# Side-chain swaps in a nanobody against a sea cucumber SRCR protein

Target, an SRCR domain-containing protein from Holothuria leucospilota (possibly one domain of it): MLSRYTGDGIQGIRIADGLSNSSGRVEVLVFGEWGTLCDDSWDLLDAMVVCKQLGYQTALTGPREAYFGRGTGLIWMDNVQCRGNEVSLSECSQPPLGEHDCDHSKDAGVVCGGKNIHPRLAESNRNYRYFGNLDIKV

Starting nanobody, numbered sequentially along the chain: QVQLQESGGGLVQPGGSLRLSCIASGRTSSIDAMGWFRQVPGKERTFVSGINWDSGSTYYVNSVKGRFTISRDRAKNTVYLQMNSLKPEDTAVYYCAAQLIGSIEGYWGQGTQVTVSS

Here is the predicted structure of the unmutated complex.
């Protein structure tokens, strides 16, 4: 039985290296260091939480296996198990930050859909400050 | 805006123990989390362990799990790393790190040397 754990040490989230602002590799900021997410158990529900946190209406897909290219540095998250209705990635169930058995060939991504709706319209994002495809804990 | 001072490094034999301390000063009321990284010369700094300041939730890289314990004393603005069952591969400069609410920056100490050799 896995212990439920949250990502309450995350300073921010962004997507990078996509063809547009609405797609890319998912990265999180911890101790000032951007790092990636491993795609183990990565699915559309996880992508939905990321996309909605960034102000998009939905997720179209959650590409795996470094579809948007390999990141660098640390892999901060693995085995993310969102229900799809969390207001931020930090609220999803996962092992403790920094625990993984991956390399960057498994970096997870998202393709978000719909219009970008400013995050200030989402009540649960009061703890984060929106900067386009970047969301920073405040 | 936060200054970090490590202490407690040294030379120990394999299987030995050390306890690192790191005191934060400055704008400590905004501390969100503190932790430890380590660096071997010629290699990138790697994550070791962290602790969320308010909740006390802890994180460990797999290679130290069960051997290292992170803890904090919020009244003293201090984080500790108890390192047991030390191995030669734990030899590194250990850096204290902090992150603050509302900042994208990481704050670092100057490091303390840990050497594990027979």
């Amino acid at each position: 039985m896995l212990s439920r754990y949250t990502g309450d040490g995350i300073q921010g989230i962004r997507i990078a290296d996509g063809l547009s602002n609405s797609s890319g590799r998912v990265e999180v900021l911890v101790f000032g260091e951007w790092g990636t997410l491993c795609d183990d158990s990565w699915d559309l529900l996880d992508a939905m939480v990321v996309c909605k946190q960034l102000g998009y209406q939905t997720a179209l897909t959650g590409p795996r296996e470094a579809y948007f290219g390999r990141g660098t540095g640390l892999i901060w998250m693995d085995n993310v198990q969102c229900r799809g209705n969390e207001v931020s990635l930090s609220e999803c169930s996962q092992p403790p930050l920094g625990e993984h058995d991956c390399d960057h060939s498994k970096d997870a991504g998202v393709v978000c859909g719909g219009k970008n709706i400013h995050p200030r319209l989402a009540e649960s994002n009061r703890n984060y400050r929106y900067f386009g495809n970047l969301d920073i804990k405040v | 805006q936060v200054q970090l001072q490590e202490s407690g490094g040294g030379l120990v034999q394999p299987g030995g123990s050390l306890r690192l301390s790191c005191i934060a000063s400055g704008r400590t009321s905004s501390i969100d989390a503190m932790g430890w990284f380590r660096q071997v010369p010629g290699k990138e700094r790697t994550f070791v362990s962290g602790i969320n300041w308010d909740s006390g939730s802890t994180y460990y890289v797999n290679s130290v799990k069960g051997r290292f314990t992170i803890s904090r004393d919020r009244a003293k603005n201090t984080v500790y790393l108890q390192m047991n069952s030390l191995k030669p591969e734990d030899t590194a400069v250990y850096y204290c790190a902090a992150q603050l609410i509302g900042s994208i920056e990481g704050y670092w100490g100057q490091g303390t040397q840990v050497t594990v050799s027979s």

All structures and binding effects described here were predicted, and none were measured.

## Tyr59 to Gln and Gly106 to Leu

For Tyr59 to Gln with Gly106 to Leu, predicted binding was far lower, and the starting design remained the current lead. The binder's Tyr59, in CDR2, had packed against target Pro96 and Leu97, while Gly106, in CDR3, grazed target Phe31 and Gly32. The variant could not be placed reliably. Losing a ring or crowding Phe31 might each have been responsible.

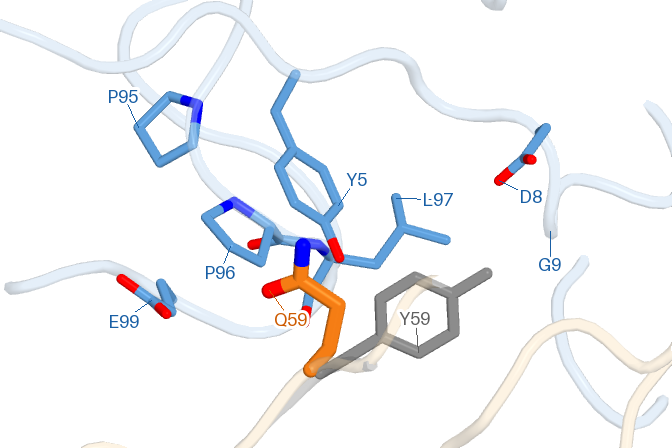
Tyr59 to Gln, overlaid on the earlier pose near target Pro96 and Leu97, with the old side chain gray, the new one orange and target residues blue. Throughout, dashed lines are the polar contacts of just the one model drawn; some don't hold up in repeat predictions, and the text doesn't count them.

## Asp32 to Gly and Leu100 to Phe

Introduced into the current lead, Asp32 to Gly and Leu100 to Phe produced a large loss in predicted binding and were discarded. Glycine in CDR1 gave up the aspartate's salt bridge to target Lys137, and Phe100, like the leucine, only brushed target Gln11. The pose shifted, and binder Glu105 lost its backbone hydrogen bond to Gln11.

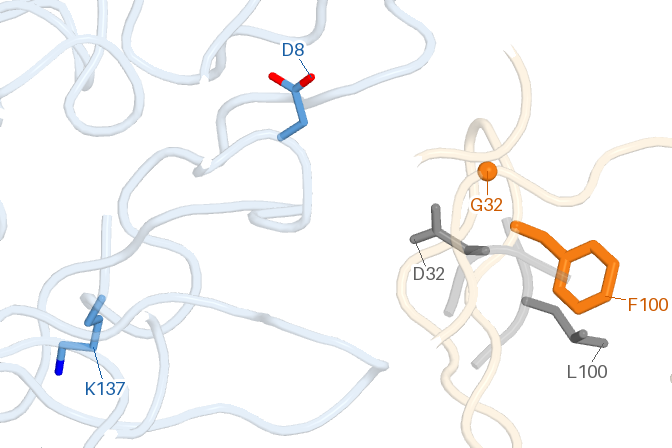
Asp32 to Gly and Leu100 to Phe, with target Asp8 and Lys137.

## Ser55 to Arg and Ser57 to Arg

Once Ser55 to Arg and Ser57 to Arg were introduced, the nanobody became a much weaker binder in the model, so neither was kept. Position 55 lost its hydrogen bond to target Asp8. Arg57 gained a salt bridge to Asp8, which the serine had only skimmed, and bonded to the backbone of target Gln94. Binder Tyr59 also bonded to the Asp8 backbone. These gains did not explain the decline, though two neighboring arginines may have been awkward to accommodate in CDR2.

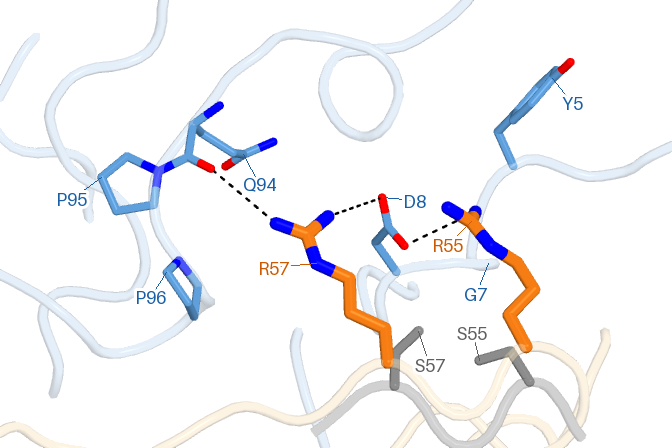
Ser55 to Arg and Ser57 to Arg, near target Asp8 and Gln94.

## Ala33 to Met and Ile104 to Met

Ala33 to Met with Ile104 to Met was predicted to render the binder more potent, and this variant became the current lead. In CDR1, Met33 kept alanine's packing on target Phe31 and also reached Gly9. In CDR3, Met104 retained target Leu29 and exchanged Ile136 for Trp34, Tyr130 and Gly132. Long, flexible, nonpolar side chains probably filled these surfaces better, although binder Phe47 left Phe31 and binder Asn52 left target Asp8.

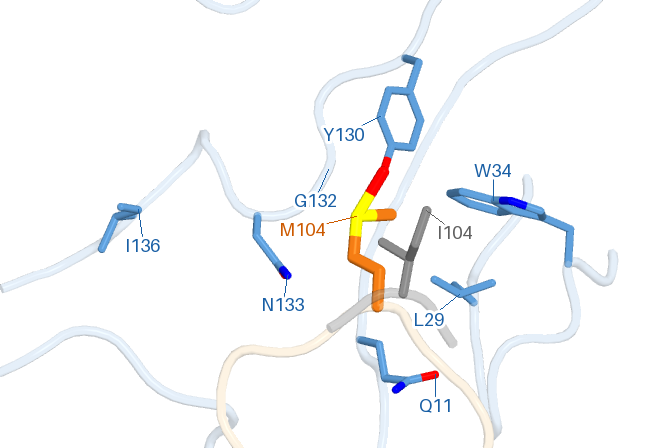
Ile104 to Met, among target Leu29, Trp34, Tyr130, Gly132 and Ile136.

## Met104 to Lys and Glu105 to Gln

Met104 to Lys and Glu105 to Gln were expected to leave binding about as it was, and were not adopted. Lys104 packed only on target Leu29, presumably through its hydrocarbon stem, and Gln105 lost the backbone bond to target Gln11. In possible compensation, binder Phe47 returned to target Phe31 and Tyr59 bonded to the backbone of target Asp8.

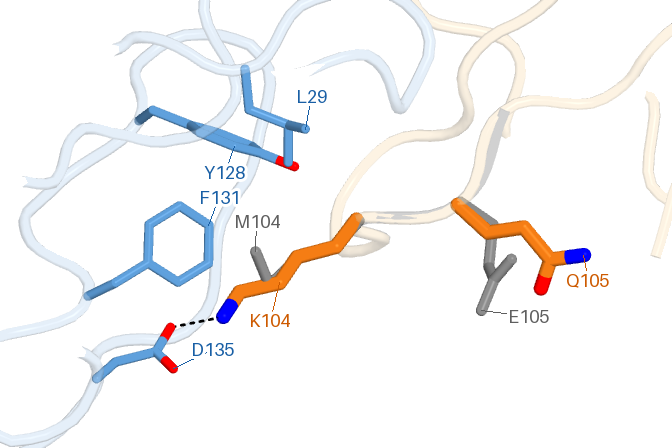
Met104 to Lys and Glu105 to Gln, with the old binder overlaid on the new pose near target Leu29 and Phe131.

## Met33 to Ile and Gln99 to Asn

For predicted binding, Met33 to Ile with Gln99 to Asn was detrimental, leaving the current lead unchanged. Ile33 touched the same target residues as methionine. In CDR3, the shorter Asn99 kept glutamine's hydrogen bonds to the backbone of target Gly9 and Phe31 and added one to Gln11, but no longer packed on Gly9. Such small differences offered no clear explanation.

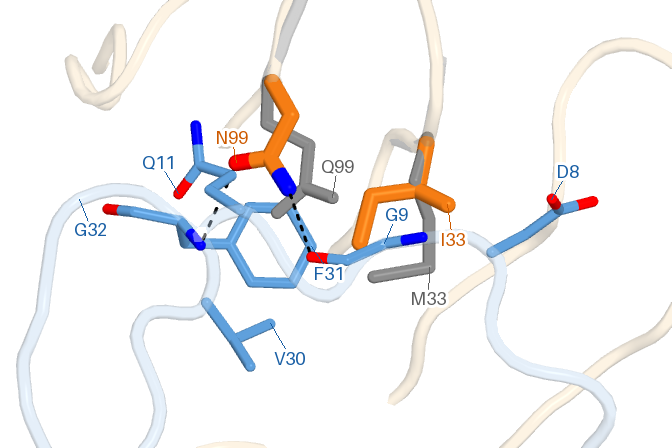
Met33 to Ile and Gln99 to Asn, with the old binder overlaid on the new pose near target Gly9, Gln11 and Phe31.

## Gln99 to Ser and Gly102 to Leu

For Gln99 to Ser with Gly102 to Leu, computed binding was lower, and both swaps were dropped. Ser99 still packed on target Gln11 and Phe31 but lost both bonds to the target backbone, probably for lack of reach. Leu102 found no lasting partner where glycine had grazed target Tyr5 and Asn133.

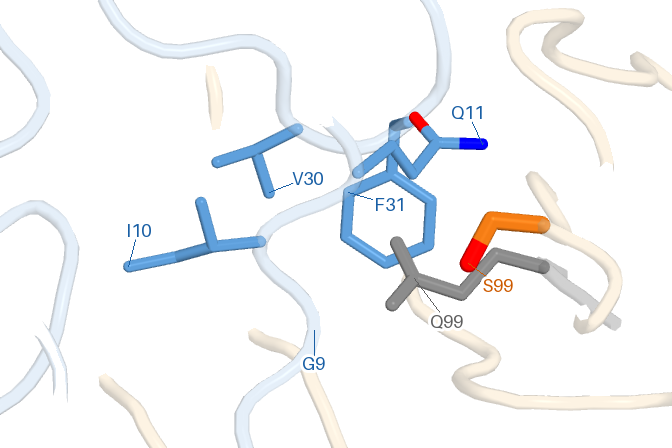
Gln99 to Ser, beside target Gly9, Gln11 and Phe31.

## Asp32 to Asn and Gly106 to Ala

Asp32 to Asn and Gly106 to Ala produced a gain in predicted binding, and both were carried forward. By this stage, binder Asp32 merely brushed target Gly9. Asparagine, which can donate hydrogen bonds as well as accept them, bonded to target Thr6, including its backbone. Ala106 packed on target Phe31, which glycine had hardly reached, and binder Phe47 regained Phe31 and Leu74. Together these apparently outweighed the loss of binder Gln99's bond to the Phe31 backbone and binder Trp108's packing on target Glu33.

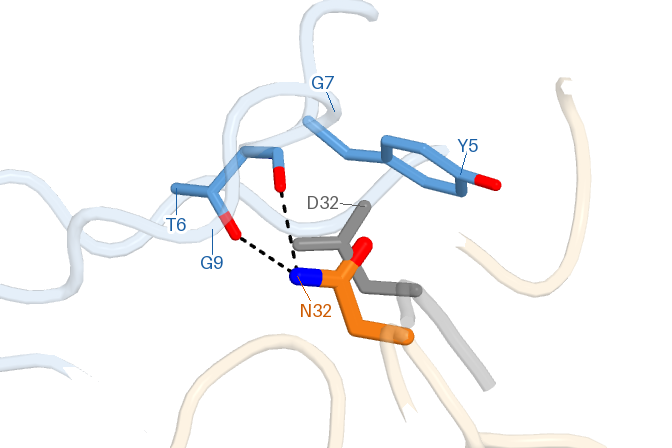
Asp32 to Asn, beside target Thr6 and Gly9.

## Thr58 to Met and Gln99 to Asp

With Thr58 to Met and Gln99 to Asp, the nanobody became a weaker binder by prediction, and the current lead stood. Position 58, in CDR2, stayed marginal to target Pro96. Asp99 bonded to the backbone of target Phe31 but lost both the bond and the packing at Gly9. Shortening this side chain again coincided with a decline, and partly burying a charge may have added a cost.

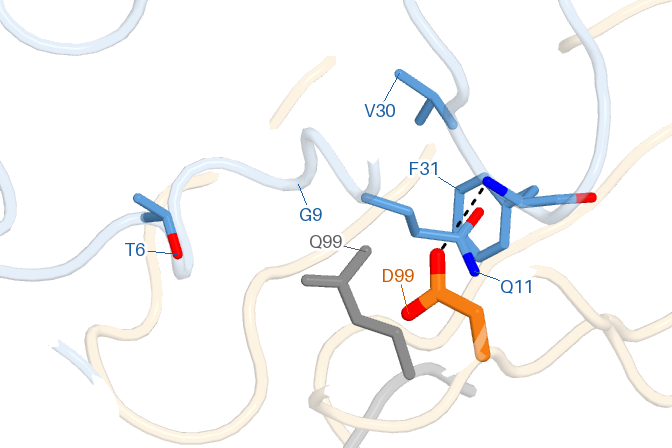
Gln99 to Asp, near target Gly9, Gln11 and Phe31.

## Asp54 to Met and Tyr59 to Leu

Asp54 to Met with Tyr59 to Leu was modelled as making the binder far less potent, and was set aside. Position 54 had no stable contact in either form. Leu59 left target Pro96 and Leu97 for Asp8. Three framework contacts along the same target loop also vanished: binder Phe47 with Gly98, Asn62 with the His100 backbone, and the Lys65 salt bridge with Glu99. This suggested that position 59 helped seat the whole loop.

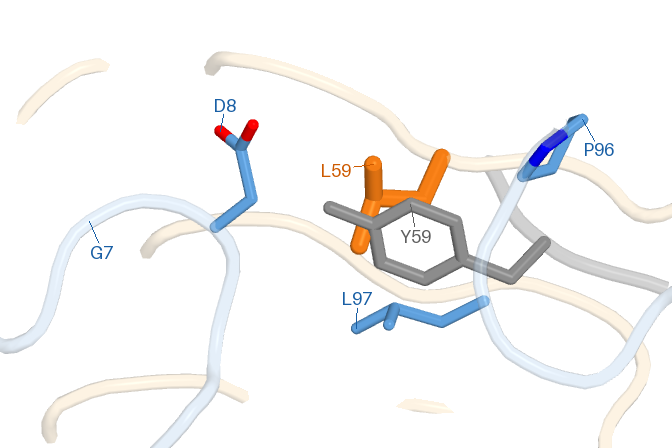
Tyr59 to Leu, with target Asp8, Pro96 and Leu97.

## Thr58 to Met and Ser103 to Tyr

Thr58 to Met and Ser103 to Tyr were expected to leave binding essentially unchanged, and were not retained. Met58 again only skimmed target Pro96. Tyr103 kept serine's bond to target Gln11, consistent with a bond made by the backbone, though binder Glu105 lost its own. The apparent tolerance of Met58 pointed to Asp99 as the likelier liability in the earlier pairing.

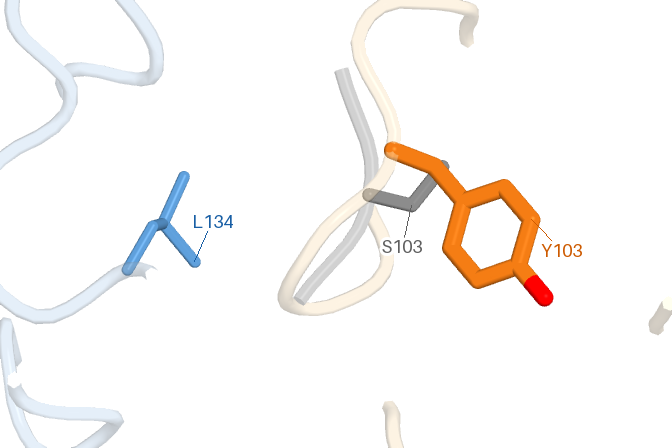
Ser103 to Tyr, near target Leu134.

## Asn32 to Arg and Tyr59 to Phe

Asn32 to Arg with Tyr59 to Phe was detrimental to predicted binding, so the current lead was kept. Arg32 traded the bonds to target Thr6 for a salt bridge with Asp8. Phe59, lacking tyrosine's hydroxyl, moved from target Pro96 and Leu97 to Phe31. A ring alone seemed insufficient to hold that loop, although either swap could have caused the loss.

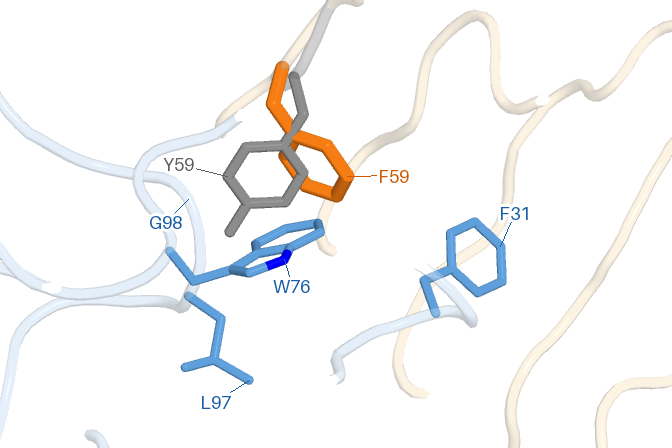
Tyr59 to Phe, with the old binder overlaid on the new pose near target Phe31, Trp76 and Leu97.

## Ser57 to Gln and Tyr59 to His

For Ser57 to Gln with Tyr59 to His, predicted binding was higher, and the variant became the current lead. Gln57 packed on target Tyr5, where serine had lacked a consistent partner. His59 preserved the packing on target Pro96 and Leu97 and added a hydrogen bond to the Leu97 backbone. Binder Met33 now reached Leu97 too. Histidine, like tyrosine, offers a ring with a polar group, which may be what this loop preferred.

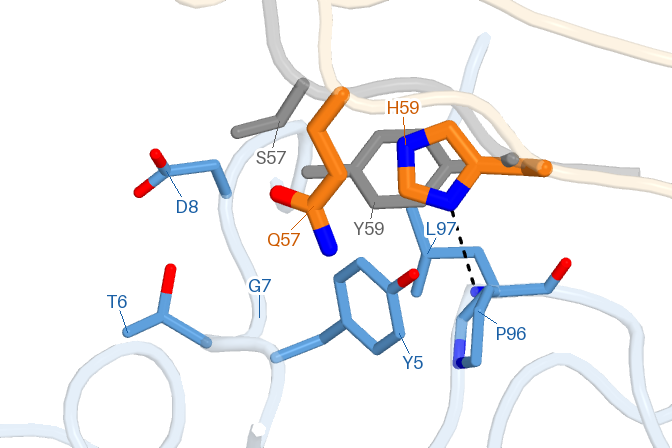
Ser57 to Gln and Tyr59 to His, with target Tyr5, Pro96 and Leu97.

## Met34 to Glu and Gln99 to Ile

Met34 to Glu and Gln99 to Ile produced a large loss in computed binding and were discarded. No reliable pose emerged. Isoleucine could not supply glutamine's side-chain bond to target Gly9. Binder Met34 had only grazed target Phe31, but this position usually faces a nanobody's core, where a charge could disturb the fold.

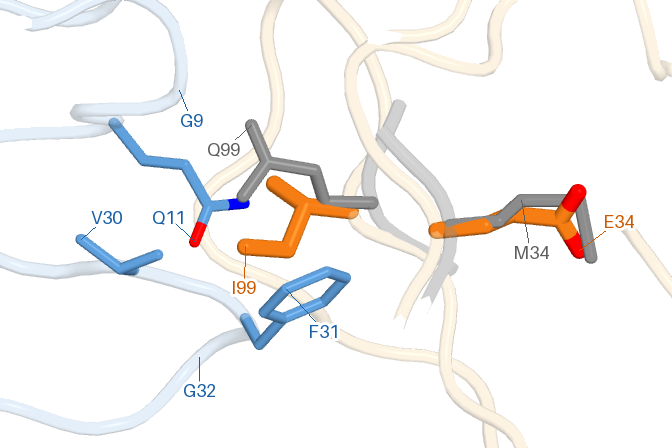
Gln99 to Ile and Met34 to Glu, overlaid on the earlier pose near target Gly9, Gln11 and Phe31.

## Met34 to Tyr and Gly35 to Thr

Once Met34 to Tyr and Gly35 to Thr were introduced, the nanobody became a far weaker predicted binder, and the current lead stayed. Both original residues had lain at the edge of target Phe31, and the variant gave no trustworthy pose. Extra bulk may have crowded Phe31 or the binder's own core.

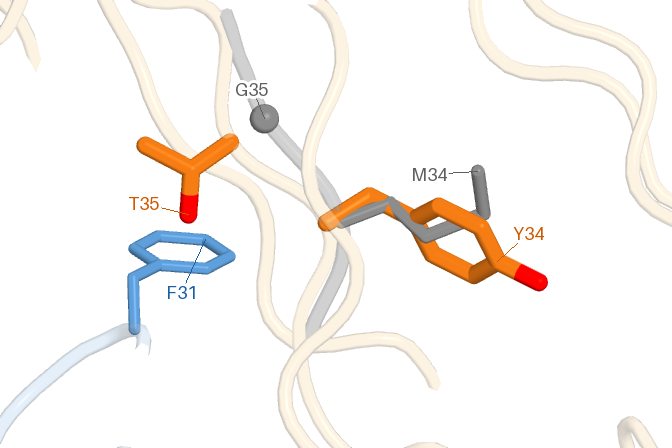
Met34 to Tyr and Gly35 to Thr, overlaid on the earlier pose beside target Phe31.

## The final design

The best design carried Asp32 to Asn, Ala33 to Met, Ser57 to Gln, Tyr59 to His, Ile104 to Met and Gly106 to Ala. It had a confidently modelled interface and was predicted to bind far better than the start.

Final sequence: QVQLQESGGGLVQPGGSLRLSCIASGRTSSINMMGWFRQVPGKERTFVSGINWDSGQTHYVNSVKGRFTISRDRAKNTVYLQMNSLKPEDTAVYYCAAQLIGSMEAYWGQGTQVTVSS

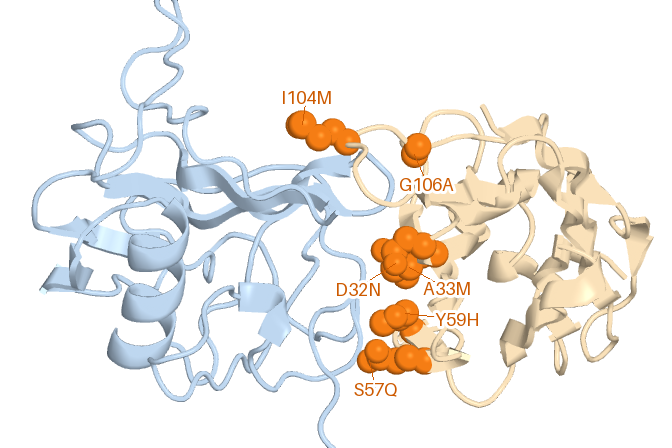
The final complex, with the target pale blue, the binder pale orange and side chains that differ from the start as orange spheres.

## What this target wants

The predictions favored a close, largely nonpolar fit around target Phe31. Binder Met33, Phe37, Phe47, Ala97 and Ala106 packed against it, and the two phenylalanines also met target Trp76. Binder position 99 did best as glutamine, long and polar enough to pack on target Gly9 and bond to its backbone.

The target loop from Pro96 to His100 favored a polar ring at binder position 59, with histidine in the best design, supported by binder Asn62 and Lys65. Binder Gln57 covered target Tyr5, and Met104 covered target Leu29 and Trp34, although a variant with Lys104 was tolerated. The backbone at binder positions 103 and 105 held target Gln11. Asn32 arrived with a gain, but its bonds to target Thr6 were not evident in the final model.

The predictions disfavored variants with shorter or nonpolar residues at binder position 99, with Gln, Leu or Phe at 59, or with charge or bulk at 34 and 35. Arginines that formed salt bridges with target Asp8 also accompanied losses. Because every variant carried two swaps, these preferences remained inferences from pairs.